# Editing a minibinder against a Kocuria DUF2470 protein

The surface this binder covers is made mostly of β-strands, with histidines, threonines and arginines exposed along them and loops at the margins. It belongs to a DUF2470 domain-containing protein from Kocuria. The binder is a small protein of 89 residues, built from strands and helices.

Target sequence: MTASSERASTRTSTANSHASSGNAHGTTPCHLDVNATDTAARLLNGAGSVVIVCHDGTQGYTLDTALHGAAADGSRYLVAAPGHDEWPEMQPGRPQRVAMTISADAPLPDIRMNTAELTGHAMLTRCSEDEELALLAEGPLPSSVARTLACWPGAQLWRVEPLRMTIHHVHGSHALDNEALKPRAAWPSPSDELDAIEALRSEWGTYLTEIIPALRAASTVTAAFPDAPGGAHCATGRAYPVAVTDRDLSFLVAEGPKRETVVVPLMRPARSVDDLVNGVRELVAGTA

Starting binder: MDFLAEIELNGKTIIVDIRIDDETGRILTVQIPSALLNVFSNAGYTPEEAERIFRETLADFLEENPDGFDEDNIEDFARVMEEILRKLQ

In silico complex, binder last:
């Protein structure tokens, strides 16, 4: 096996060393690159949980974040409670470079599995009390951000500017350029993801057992994340939807002692829960 | 100085983002994605132990190249980390 076979299937001849399989010479980005960009946008818009670390050598200081989100104009914010004793006092308006991680876990309470992760650096700028009051009065903040800021004594609002980020997801890692980090809407929202999971389970039962062969047959990608360790053995098989994007679904499939993450691409992008369920119906019907 | 270490795991490229202080040469950040932390966890290491292994391995390369650390050094570091990860699997 050689690197040239991978190259023939994925990528233009750019200097970018972050190969995904299958990209051809000089073509537009493939489905997988768009999926990476859309996943990053969802995380930057407020999906997942944010960890902020300011390092001084091997010592790290963390910010105790409550939530994050994007305003309609694309501006990005996070709300943090003042840190523990070790967080340095910071002047409002002074940008500070920090390490930032936004992580999404499987949306099912019994499954502890990271499904996407955006890592890198950002500039954080603490908003002054006057800026916070103005933003609350004008109404541009996402409602969850505004409510949290208004209701928690001592909570602080921070502006967030991503600098250099890498998305890690079921398809591997991709470094993101400035275009990919631009604000934009991306379906599904976290609530749409939960609704999609419920719709799948309503259609095919809680454990999706009878469609597992179709899911495996439709799978084109082995997940980059290792399978979750341990768990109950299930002779009849169970599939747990652990991530939903507009272009694919990821399932943790448990059959006997075996646990595998199966990534199932949709034939066309979903824009709604109905689109997603119809996409899965097509995959199930198309599998002989 | 900022480096992207590209680590091959199970046929996929996994990126570790590394920031080194221009003035001191100290390792500022080593951002280890969950895919790699899980390999260490399955082998019985905590995230803190995994980060220590990454940092100590990288520090050895920095000590060997006090006048000029570059992309070739980061590639060599990535190859060492791949061997460590392979042995843990």

All structures and effects described here are predictions from a structural model, plausible but untested by experiment. Each mutant is made from the best design so far, called the working design, and is compared with it.

At the start, the binder's second strand runs alongside a target strand, with binder T13 and I15 hydrogen bonding through their backbones to target S173. Binder D2 forms salt bridges with target R97 and R164, and binder D17 also pairs with R164.

## I14→V

Shortening binder I14 by one carbon has a negative predicted effect. The isoleucine, on the second strand, only grazes target S173, yet with valine the binder cannot be placed with confidence. So light a contact does not explain the loss, and I14 stays.

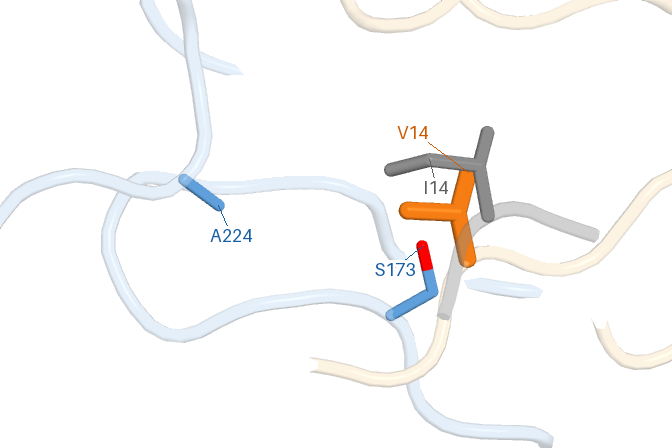
I14→V near target S173 and A224, with the old side chain in gray, the new one in orange and target residues in blue. The close-ups each come from a single predicted structure, whose polar contacts are dashed; the description keeps to bonds found in a majority of the models.

## K12→S

With serine replacing binder K12 on the same strand, predicted affinity increases sharply. The lysine rests against target A224, whereas the serine brushes target H171 and G172. The binder shifts, and its Q31 gains a hydrogen bond to the backbone of target M100. The benefit may come from this repositioning, since the serine itself touches so little. This mutant becomes the working design.

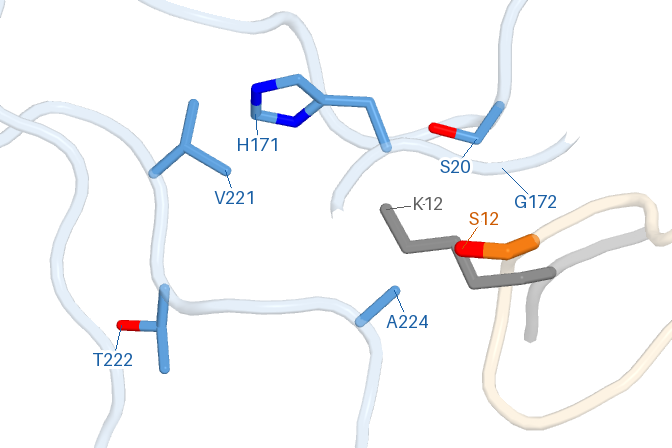
K12→S among target S20, H171, G172, V221, T222 and A224.

## R26→E

Reversing the charge at binder loop residue R26 brings a predicted loss. Arginine lightly touches target G57 and T58, while glutamate finds no lasting partner. The binder also moves and loses the bond from its Q31 to target M100, which suggests that a marginal residue can influence contacts elsewhere. R26 is kept.

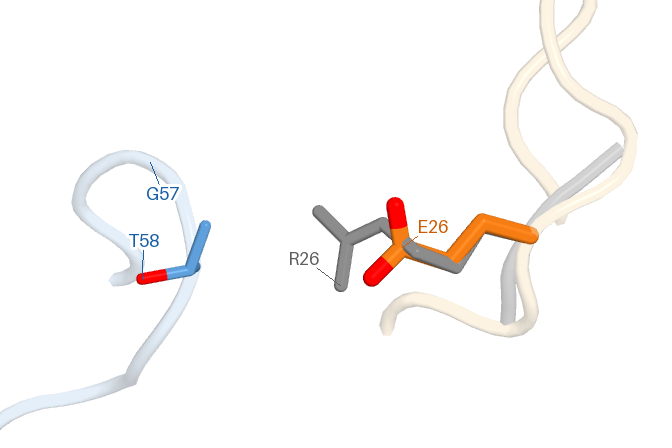
R26→E beside target G57 and T58.

## S12→K/N73→S

Restoring lysine at binder position 12 while changing N73 to serine causes a large predicted loss. The lysine lies more firmly against target H171 and G172 than serine does, and bonds to the backbone of V170. Position 73, in the binder's third helix, has no stable target contact with either side chain.

Despite the added contacts, the binder shifts and its Q31 again lets go of target M100, which may outweigh them. Neither edit is carried forward from this mutant.

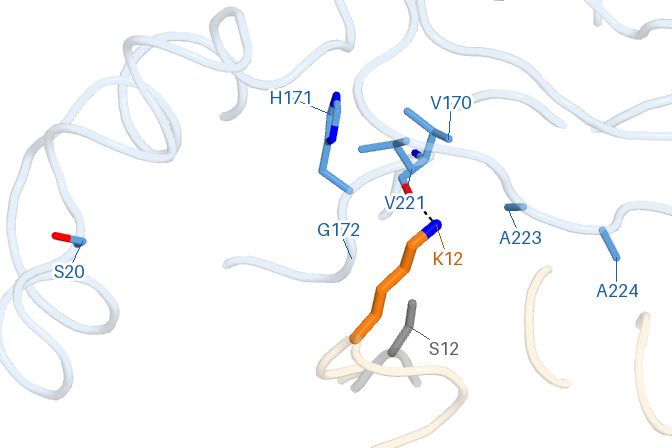
S12→K with target S20, V170, H171, G172, V221, A223 and A224.

## R19→Y/T29→S

Editing binder R19 and T29 together, on the second and third strands, yields a predicted gain. R19 lies against target R97 and H121, bringing two positive charges close. Tyrosine keeps both neighbours and adds target H55, plausibly relieving the repulsion while offering a flat ring to flat side chains.

Binder T29 only skims target H55, A99 and H121, whereas serine hydrogen bonds to H121. In the adjusted pose, binder Q31 also bonds to target T101. The credit belongs to the pair, and both edits enter the working design.

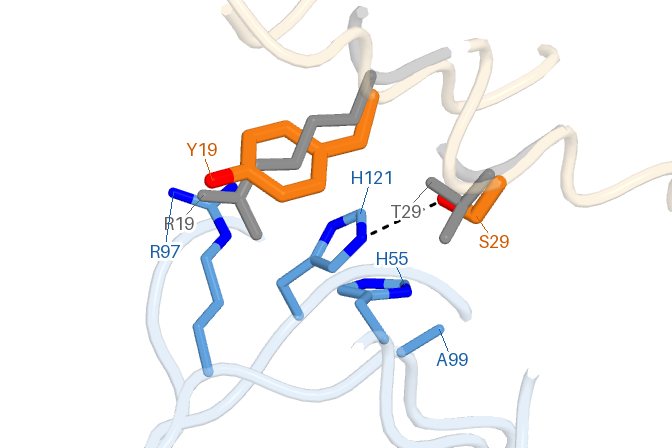
R19→Y/T29→S facing target H55, R97, A99 and H121.

## Q31→D/N38→R

The predicted effect of aspartate at binder position 31 with arginine at 38 is strongly negative. From the third strand, Q31 hydrogen bonds to target T101 and the backbones of M100 and G120, and lies against T119 and G120. Aspartate hardly reaches G120. In the first helix, arginine meets target P226, where asparagine has no consistent contact.

Aspartate is shorter than glutamine and lacks its hydrogen-bond-donating amide, making it the likelier culprit, though the edits are not tested separately. Both are dropped.

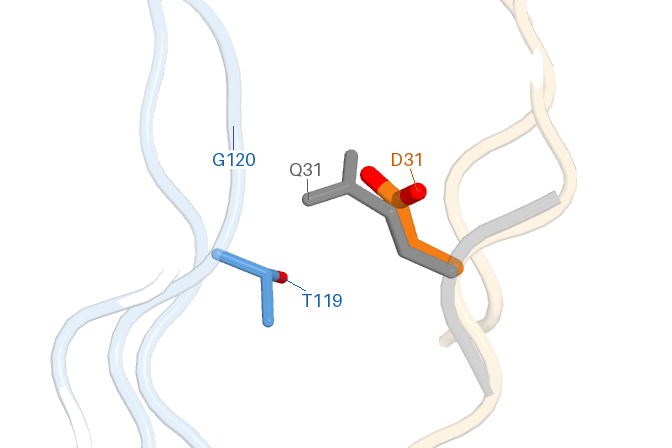
Q31→D near target T119 and G120, with the old binder laid onto the new pose.

## Y19→T

Predicted affinity decreases when binder Y19 becomes threonine. The smaller residue hydrogen bonds to target H121 but gives up the ring's packing against H55, R97 and H121. As the binder moves, its I15 leaves target H174 and its Q31 loses the bonds to M100 and T101. Broad coverage seems to suit this patch better than a small polar group, so tyrosine remains.

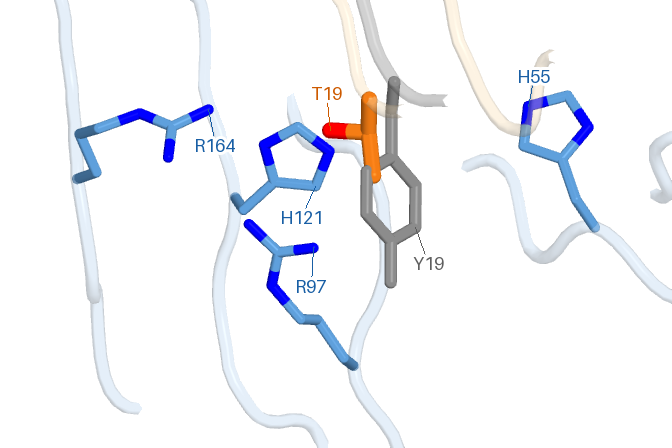
Y19→T with target H55, R97, H121 and R164.

## D17→I

Isoleucine in place of binder D17, on the second strand, produces a steep predicted loss. In this working design the aspartate only lightly touches target T119, G120, R164 and T166. Isoleucine settles against M165 and T166, but the strand pairing rearranges: binder T13 trades its backbone-to-backbone bond with target S173 for a different bond to that residue, and the I15 backbone switches from S173 to H168. Binder Q31 also loses target M100. The new packing apparently cannot repay this disruption, and D17 is retained.

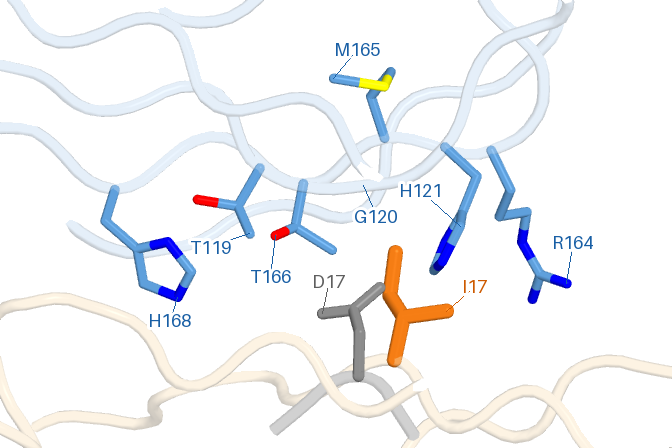
D17→I among target T119, G120, H121, R164, M165, T166 and H168.

## S12→K/N73→S, alongside Y19 and S29

Applied to a binder that now carries Y19 and S29, S12→K/N73→S has a positive predicted effect. Here S12 has no persistent target contact, while lysine bonds to the backbone of target V170 and leans on H171. Binder position 73 still makes no lasting contact.

The same pair was a large predicted loss earlier. This time the binder shifts without losing the bond from its Q31 to target M100, so the intervening edits may let it accommodate the lysine. Both edits join the working design.

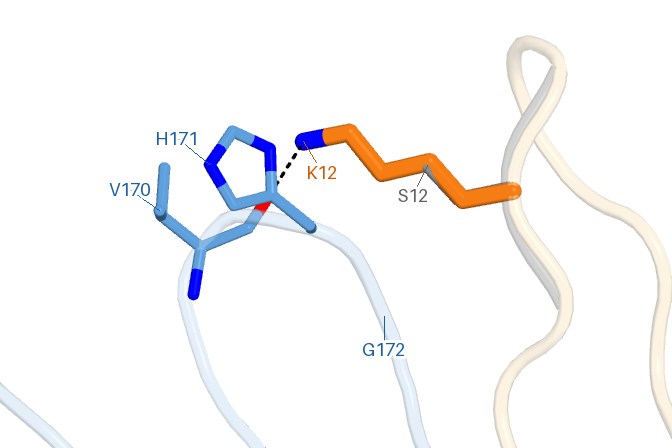
S12→K beside target V170, H171 and G172, with the old binder laid onto the new pose.

## D17→I, alongside K12 and S73

On the updated working design, D17→I again lowers predicted affinity sharply. The aspartate now hydrogen bonds to target T119 and T166 and forms a salt bridge with R164. Isoleucine can do neither, and rests against M165 and T166 instead. The binder shifts, its K12 loses target V170 and H171, and its T13 loses backbone pairing with S173. The edit is discarded.

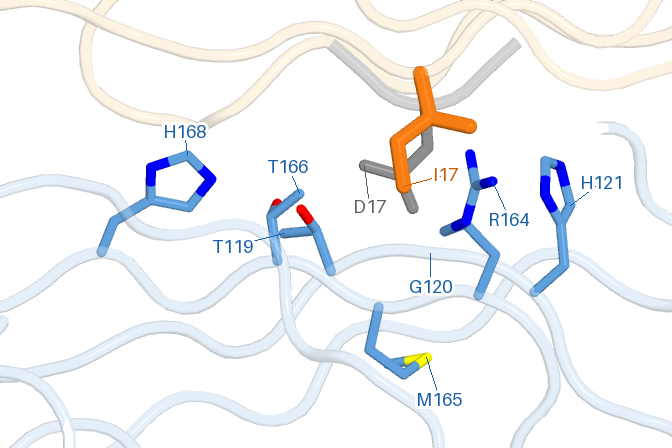
D17→I with target T119, G120, H121, R164, M165, T166 and H168.

## D2→Y/D17→T

Replacing binder D2 with tyrosine and D17 with threonine leads to a large predicted loss. D2, on the first strand, pairs with target R97 and R164, while D17 engages R164, T119 and T166. The mutant has no reliable pose, so its contacts are unknown. Removing both negative charges opposite the arginines is a reasonable explanation, and both aspartates stay.

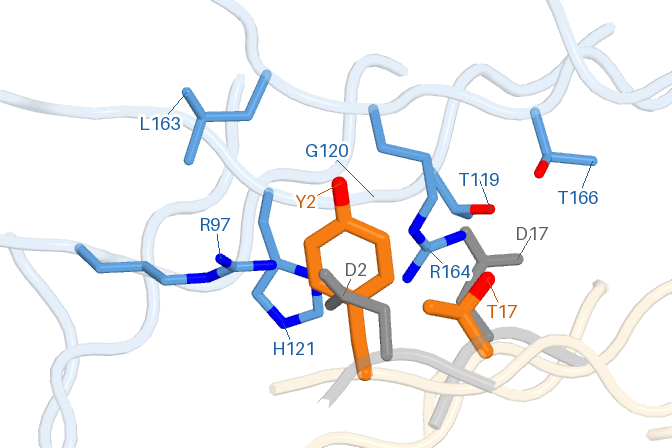
D2→Y/D17→T laid onto the earlier design's pose, near target R97, T119, G120, H121, L163, R164 and T166.

## S29→T/R86→D

Returning binder position 29 to threonine while turning R86 into aspartate decreases predicted affinity. Threonine presses against target H121 without serine's hydrogen bond, and binder Q31 stops packing against target T119. Position 86, in the third helix, has no regular target contact before or after. The lost bond may matter, but so may the charge reversal. The working design is unchanged.

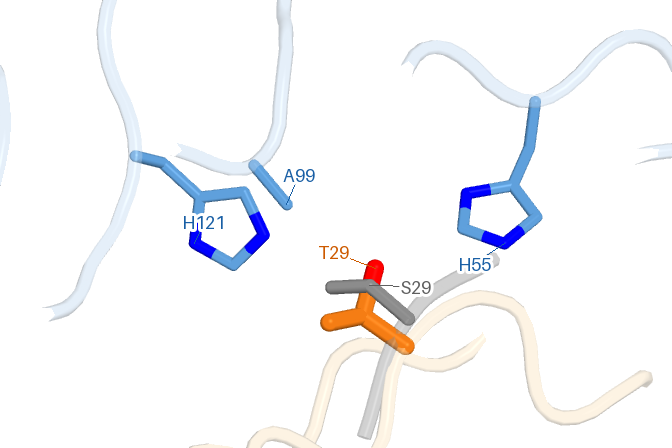
S29→T next to target H55, A99 and H121.

## D17→L/D76→S

A large predicted loss follows when binder D17 becomes leucine and D76 becomes serine. Leucine fits against target G120, H121 and R164 but cannot replace aspartate's polar bonds. Neither residue at 76, in the third helix, holds on to the target.

The shifted binder gains packing between its S29 and target H121, but its K12 leaves H171, and its R26 and Q31 lose their bonds to the G57 and M100 backbones. This echoes the isoleucine results, although D76→S could contribute. The mutant is set aside.

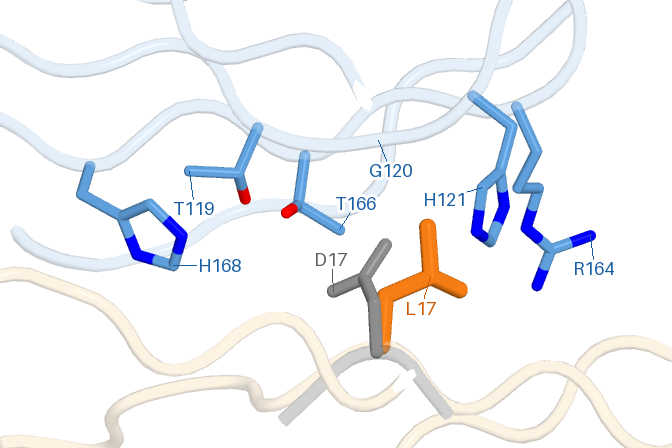
D17→L among target T119, G120, H121, R164, T166 and H168.

## L4→K/E6→R

Putting lysine at binder position 4 and arginine at 6, both on the first strand, has a strongly negative predicted effect. L4 rests on target R164, E6 has no settled partner, and the mutant cannot be positioned with any certainty. Added positive charge near the target's arginines may be responsible. Neither edit is adopted.

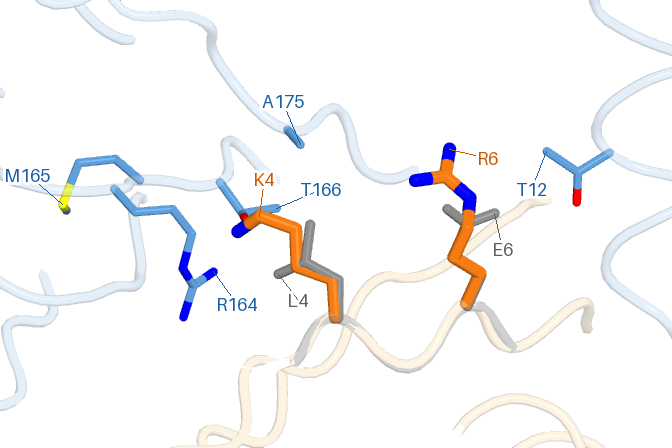
L4→K/E6→R laid onto the earlier design's pose, near target T12, R164, M165, T166 and A175.

## The resulting design

The best design overall differs from the start by R19→Y/T29→S/N73→S, with lysine back at position 12. It shows a large predicted gain over the starting binder, and its interface is modelled with confidence.

Final sequence: MDFLAEIELNGKTIIVDIYIDDETGRILSVQIPSALLNVFSNAGYTPEEAERIFRETLADFLEENPDGFDEDSIEDFARVMEEILRKLQ

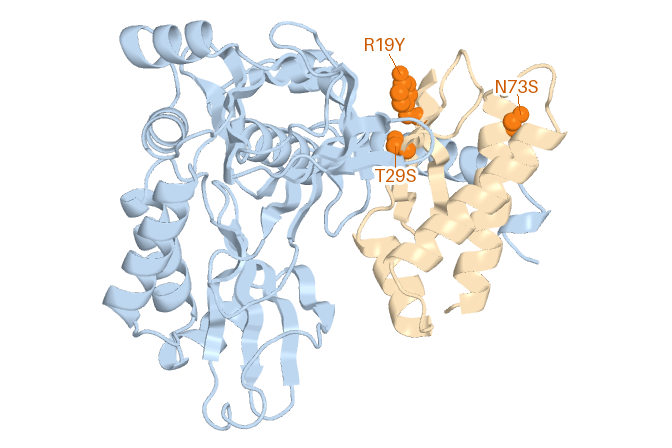
The final complex, with the target in pale blue, the binder in pale orange and side chains that differ from the start as orange spheres.

## What this target wants from a binder

The predictions favor a binder strand whose backbone, at T13 and I15, bonds to target S173, with the hydrophobic I15 side chain covering T166 and H174. Opposite target R97 and R164, they favor aspartates at binder positions 2 and 17, supported by L4. The evidence is strongest at 17, where every mutant lacking aspartate suffers a large predicted loss.

Near target H55 and H121, the preferred combination is an uncharged aromatic at binder position 19 and a small hydroxyl at 29. Position 31 appears to need glutamine's reach and amide to bond with target M100, T101 and G120. Around this core, binder R26 and K12 reach target loop backbones, though the value of K12 depends on the rest of the design. Binder L28, P33 and S34 meet target H55, H168 and E117 respectively, but are never varied.

The predictions argue against hydrophobic residues at binder position 17, acidic ones at 26 or 31, and extra positive charge facing the target's arginines. They also disfavor new local contacts that come at the expense of the strand pairing or the hydrogen bonds of binder Q31.